The binder covers a largely hydrophobic, helical surface, edged with charged side chains, on a DUF721 domain-containing protein from Luteibaculum oceani. It is an 86-residue minibinder that meets this surface mainly through its first and third helices. Every structure and change in binding here comes from computation, not experiment.

Target, possibly one domain of the full protein: MLFTLSIKRQNSEPLGAVIKRLLKAYRLNDKYYKVAIEEEWKQLMGPLITKHTESIYYKEGKLVIKLSSAVLRQELSFGKEKIMRSINKALGEPIIKTVELR

Starting binder: DEEENLTADELEKILKDIIEGAKGKSEEAKKKALKFAKRLKRQFISQKDEKGFASFIKALRIFEKIFKDDKDKAEALKFLIEELEK

Backbone model:
């Protein structure tokens, strides 16, 4: 009977729960994920594409990336789904639902 | 006595205390952060949750960037991250 108390410890995501609670308490969800996405974008795309990235906007699942090069915008538009999946995978959760290139 | 693992509620309270207690008193916030880092590292080793620990440090770095205009909070978070990575 006392051994069933150890089942509570198998809810093994206490650190993840802390971060989410802090984000909610400080109302920082979108700002937090914007910063996290910006870092993953730089690592995923490299310096050339990052140089031509004018801004990144994120709110409630919508990611909008403004690019200064029409050629890059056109080339990357074919890979929007892959971009979304790669960033979501790197963050460990599906926070991006749609991607828009401008 | 012996310290058992911190729950999510306890972790949240301690972190908020470190962040909010940094207002003009960064040395006191650093003392709390040091005690917390030692305890969290012991807990982390016992749970073998290396991915969760790495993710937690990443999240703290993001918080540090978000609070960059509040130098006391950012400094407390930076100190905490440094102690956790030792």
């Amino acid at each position: 009977m006392l051994f069933t108390l150890s089942i509570k410890r198998q809810n093994s995501e206490p650190l993840g729960a802390v971060i989410k609670r802090l984000l909610k308490a400080y109302r920082l969800n979108d700002k937090y994920y914007k910063v996290a996405i910006e870092e993953e974008w730089k690592q995923l795309m490299g310096p050339l594409i990052t140089k031509h990235t004018e801004s990144i906007y994120y709110k409630e699942g919508k990611l909008v990336i403004k690019l200064s090069s029409a050629v890059l915008r056109q080339e990357l538009s074919f890979g929007k789904e892959k971009i979304m999946r790669s960033i979501n995978k790197a963050l460990g959760e599906p926070i991006i639902k749609t991607v828009e290139l401008r | 006595d012996e310290e058992e693992n911190l729950t999510a509620d306890e972790l949240e309270k301690i972190l908020k205390d470190i962040i909010e207690g940094a207002k003009g008193k960064s040395e006191e916030a650093k003392k709390k952060a040091l005690k917390f880092a030692k305890r969290l590292k012991r807990q982390f080793i016992s749970q073998k949750d290396e991915k969760g620990f790495a993710s937690f440090i990443k999240a703290l770095r993001i918080f540090e960037k978000i609070f960059k205009d509040d130098k006391d909070k950012a400094e407390a978070l930076k100190f905490l991250i440094e102690e956790l990575e030792k």

Swaps are always in the binder. Each variant is built on and compared with the reference, the best design so far, which is initially the starting binder.

K16F/F56I is a poorer predicted binder. Position 16 on helix 1 moves its contact from target L22 to Y26. On helix 3, isoleucine keeps target L15 but loses target I19, which the longer phenylalanine reached, so this hydrophobic patch may be underfilled.

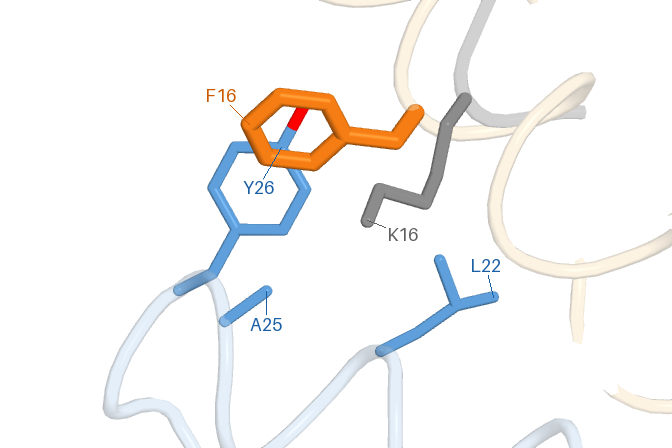
K16F beside target L22, A25 and Y26, with the old side chain gray, the new one orange and target residues blue. These views use one predicted model apiece and draw its polar contacts as dashes; the description keeps to bonds found in a majority of the models.

L11F/I62V is computed to be unfavorable. F11 on helix 1 retains target V18 but gives up P14, and binder F63 loses target I19. V62 on helix 3 still meets target Y32, V35 and A36, though being a carbon shorter it may fit more loosely.

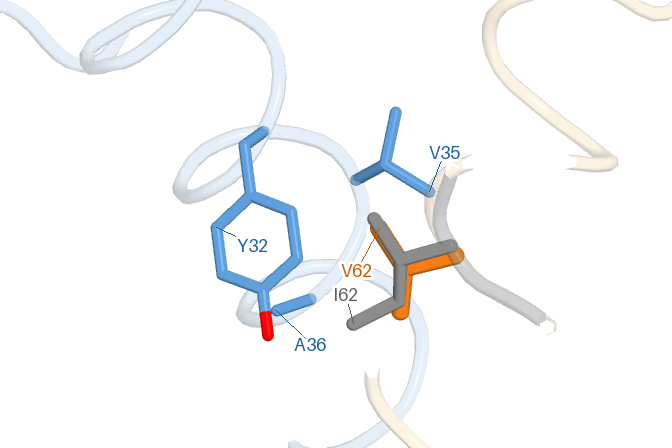
I62V with target Y32, V35 and A36.

L11I/K16Y leaves predicted binding about level, and the reference stays. I11 holds target V18 without P14, while Y16 trades target L22 for Y26 and binder E12 picks up L22. The gains and losses may simply cancel.

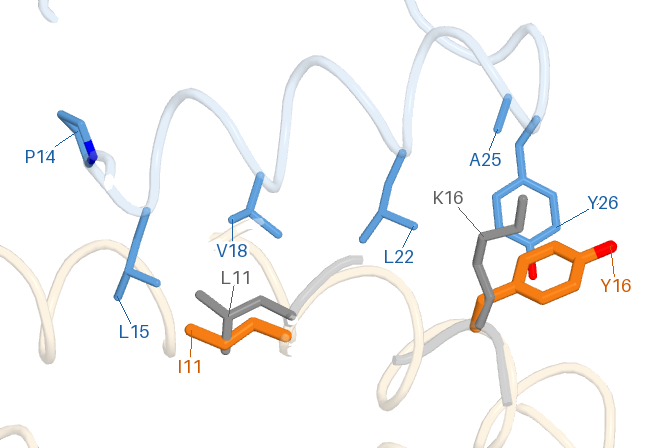
L11I and K16Y with target P14, L15, V18, L22, A25 and Y26.

I19T/I62F is expected to hurt badly, and the complex cannot be modelled reliably. Threonine makes a helix 1 position at the edge of target Y26 smaller and more polar. Phenylalanine may be too bulky where I62 sat against target Y32, V35 and A36.

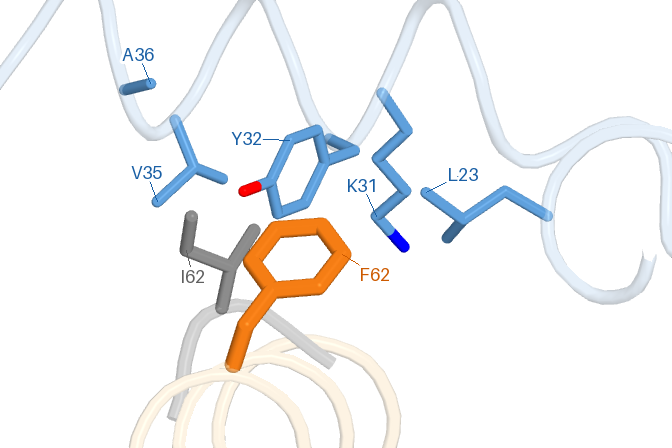
I62F with target L23, K31, Y32, V35 and A36.

L15K/K65A is a far poorer predicted binder, with an uncertain placement on the target. It puts a charge where binder L15 lay against target L22, and removes the helix 3 lysine that touched target V35 and paired with E39. Either could be costly.

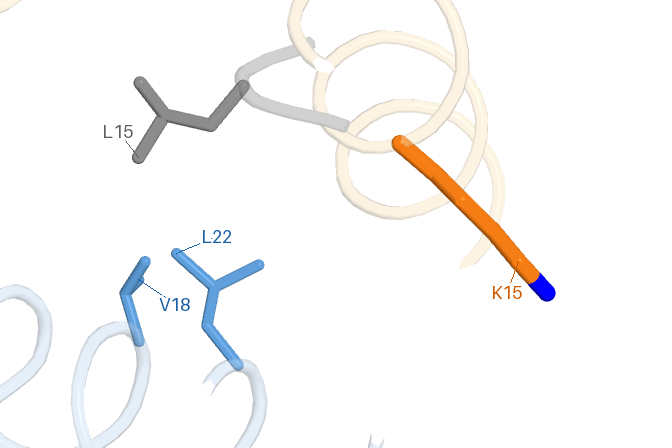
L15K, laid onto the reference pose, with target V18 and L22.

T7S/E12L is computed to be favorable and becomes the reference. Loop position 7 has no lasting target contact either way. On helix 1, L12 keeps the glutamate's contact with target R21 and adds L22, suggesting that a nonpolar side chain suits the arginine's aliphatic stem and the adjacent leucine.

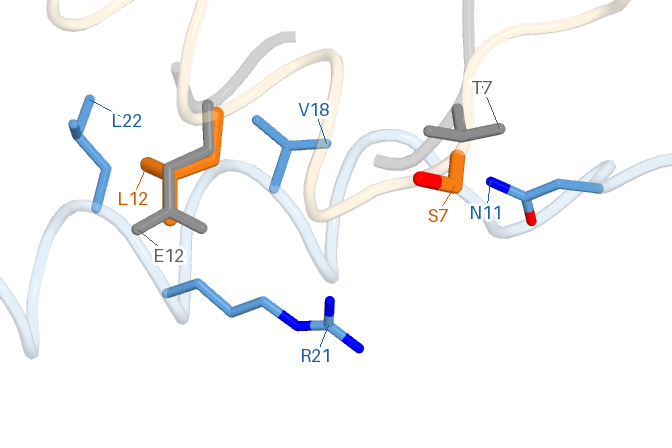
E12L and T7S with target N11, V18, R21 and L22.

With S7T/F56Y, predicted binding is much poorer. The restored threonine only grazes target R9. F56 touched target L15, V18 and I19, but tyrosine keeps only L15, perhaps because its hydroxyl sits poorly among hydrocarbon side chains.

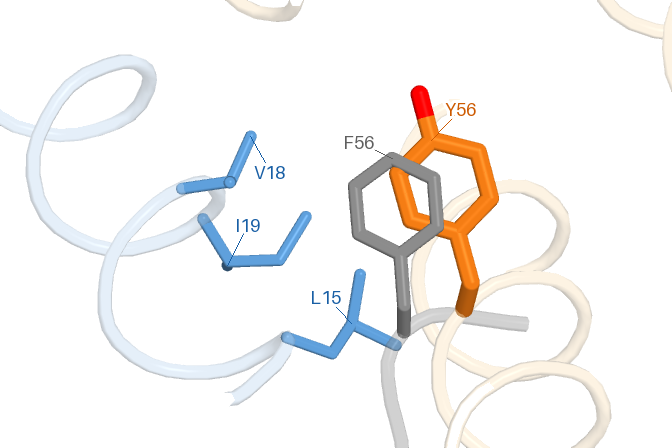
F56Y with target L15, V18 and I19.

I19W/Q47H/I66Y is computed to be strongly unfavorable and yields no dependable complex. Binder I19 lightly touched target L22 and Y26, Q47 on helix 2 brushed target N11, and I66 on helix 3 rested against target L28, K31 and Y32. The two large new aromatics may crowd the interface.

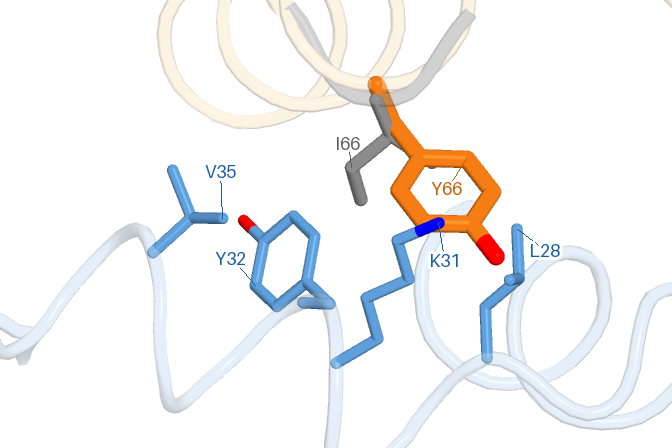
I66Y, laid onto the reference pose, with target L28, K31, Y32 and V35.

L12Y/A59Y is expected to hurt greatly, and its binding mode is unresolved. Tyrosines replace the leucine against target R21 and L22 and the helix 3 alanine against target I19 and Y32. Where a methyl group already reaches the target, a ring probably has little room.

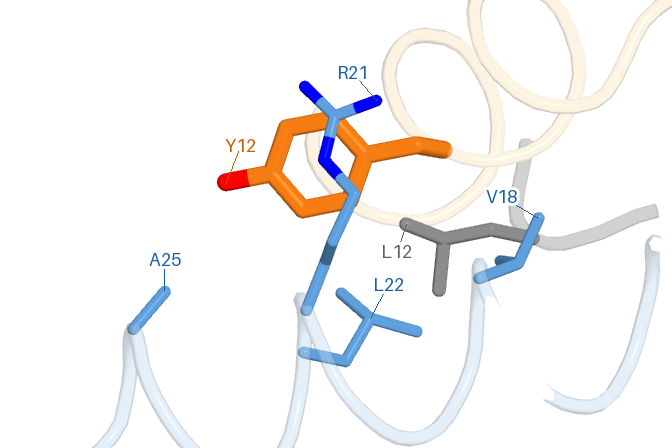
L12Y with target V18, R21, L22 and A25.

L11K/F63I/A76L is a better predicted binder and is carried forward as the reference. K11 still touches target V18, presumably through its aliphatic stem, and L76 on helix 4 stays clear of the target. On helix 3, I63 keeps target I19, L23 and Y32 but gives up L22 and L28. Binder I19 settles against target Y26, while binder K16 and F67 lose contacts. The contacts do not explain the gain, and no single swap can be credited.

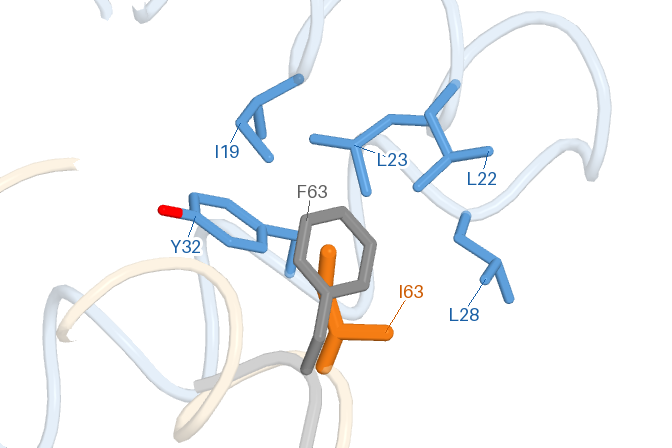
F63I with target I19, L22, L23, L28 and Y32.

D9E/A59I is a much poorer predicted binder that cannot be placed with confidence. Glutamate keeps the charge of D9, which paired with target R21 from helix 1, but changes its reach. Branched isoleucine may overfill the alanine's space against target I19 and Y32.

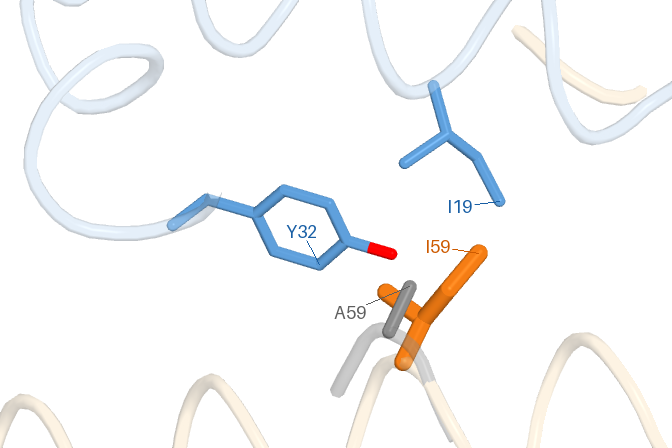
A59I with target I19 and Y32.

K16M/L60M is expected to hurt. M16 firms up a faint contact with target Y26, while M60 on helix 3 loses the leucine's light touch on target I19. The binder shifts, and binder D17 gains a hydrogen bond to target Y26, but the contacts of K11 with target V18, L12 with target R21 and binder I19 with target L22 are lost. The new ones apparently do not compensate.

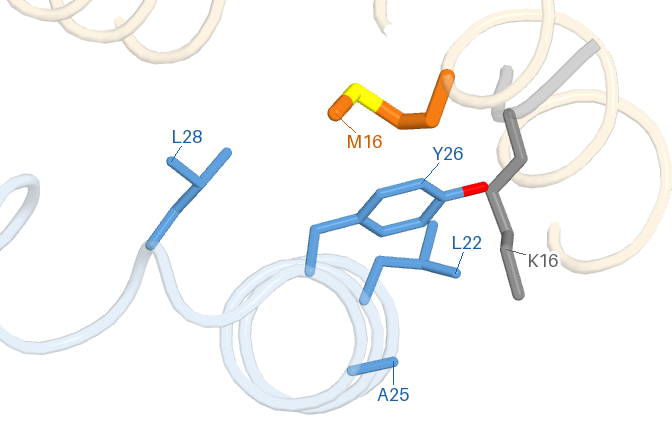
K16M with target L22, A25, Y26 and L28.

K11L/L15M/F44L is computed to be unfavorable. L11 keeps target V18 and L44 on helix 2 keeps target L15, but flexible M15 only skims target L22, where leucine sat firmly. Binder I19 and I63 each lose a contact too, so looser packing may outweigh a new hydrogen bond from Q47 to target S12.

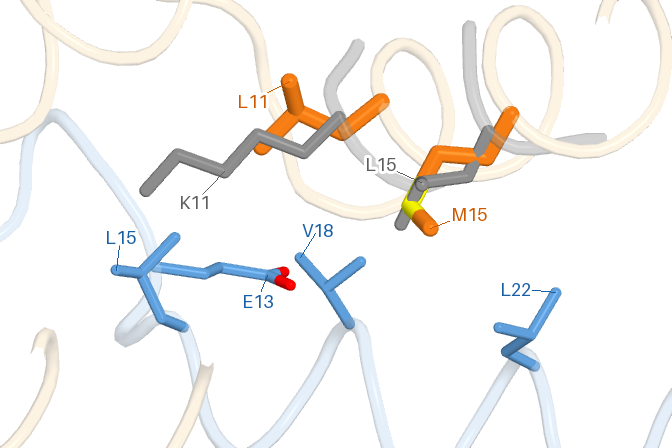
K11L and L15M with target E13, L15, V18 and L22.

For F56M/I63M, the computed effect is strongly unfavorable. M56 loses target L15 and hardly reaches target I19, while M63 exchanges target Y32 for L22. Binder I19 also comes away from target L22 and Y26. Flexible methionines may fill this surface less well than a ring and a branched side chain.

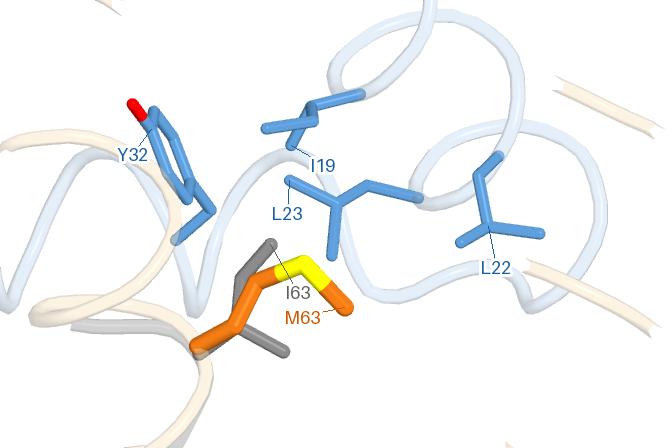
I63M with target I19, L22, L23 and Y32.

D9W/A59G is expected to hurt severely. Tryptophan forfeits the salt bridge to target R21 and finds no steady partner. Glycine leaves only faint contact with target I19 and Y32, and may also loosen helix 3.

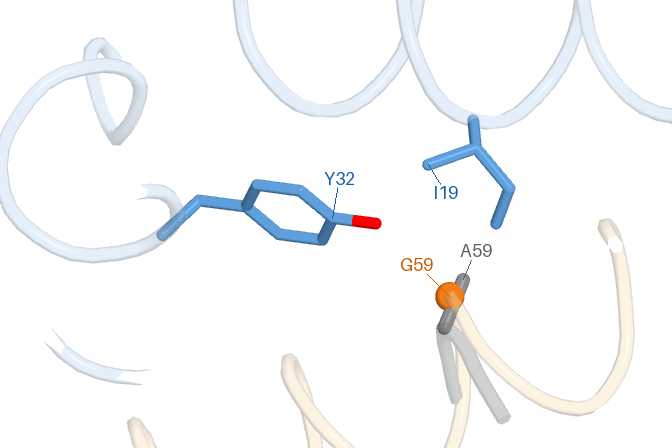
A59G with target I19 and Y32.

E2M/D9L is a far poorer predicted binder. Loop position 2 has no stable target contact before or after, whereas L9 merely brushes target R21 and cannot pair with its charge. The lost salt bridge is the likelier cause, though the swaps are not tested separately.

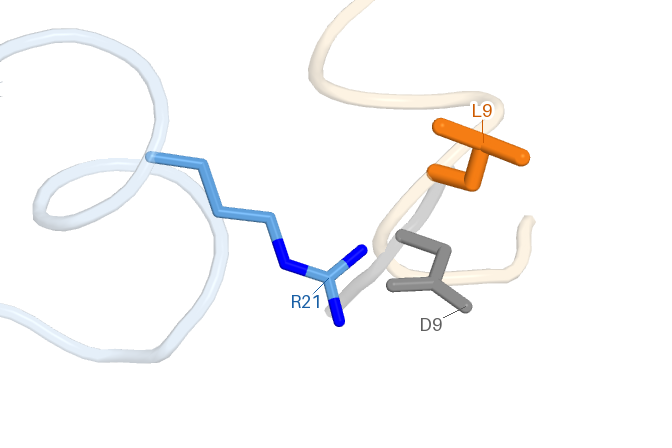
D9L with target R21.

A29I/K58R is expected to help and becomes the reference. Position 29 on helix 2 stays off the target. On helix 3, K58 paired with target E40 alone, while R58 bridges both E39 and E40. Arginine's broad charged group plausibly suits the adjacent acids, although I63 loses target I19 and an indirect effect of I29 remains possible.

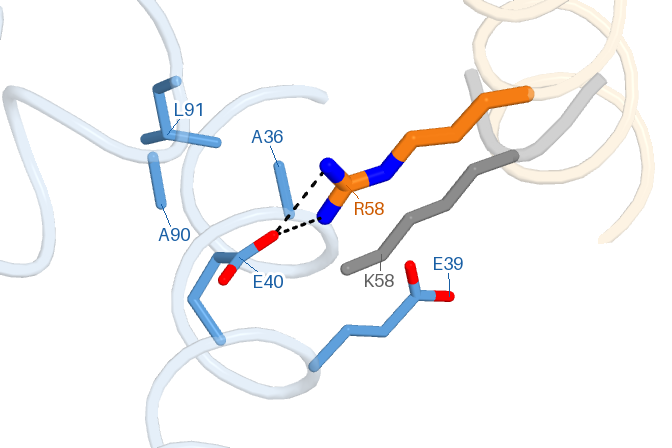
K58R with target A36, E39, E40, A90 and L91.

The best design carries T7S/L11K/E12L/A29I/K58R/F63I/A76L. It is a far better predicted binder than the start, and its interface is modelled with confidence.

Final binder: DEEENLSADEKLKILKDIIEGAKGKSEEIKKKALKFAKRLKRQFISQKDEKGFASFIRALRIIEKIFKDDKDKAELLKFLIEELEK

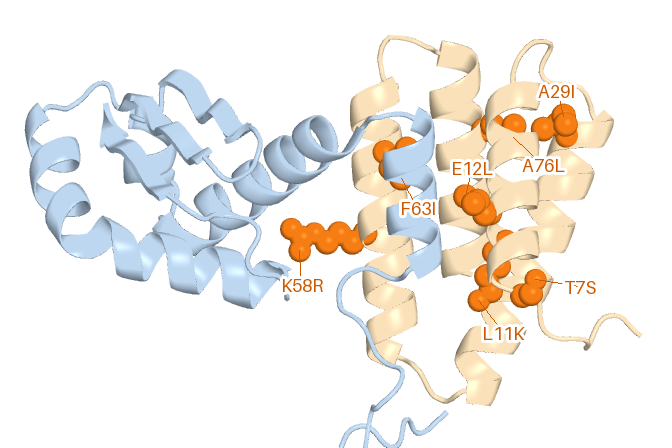
The final complex, with the target pale blue, the binder pale orange and side chains that differ from the start as orange spheres.

Because every variant combines swaps, preferences at single positions are inferences. The predictions favor closely fitted nonpolar side chains across the middle of the site. On binder helix 1, that means leucines at 12 and 15 against target L22, and isoleucine at 19 against target L22 and Y26. On helix 3, it means phenylalanine at 56 against target I19, alanine at 59 against target I19 and Y32, and isoleucines at 62, 63 and 66 around target Y32.

At the rim, the predictions favor complementary charges: binder D9 for target R21, and binder R58 and K65 for target E39 and E40. Binder E20 supplies a hydrogen bond to target Y26, and position 11 accepts lysine beside target V18.

The swaps to avoid are those recurring in poorer predicted binders: replacing D9 or F56, growing or shrinking A59, and introducing large aromatics at 12, 19, 62 or 66. Lysine or methionine at binder position 15 also appears disfavored.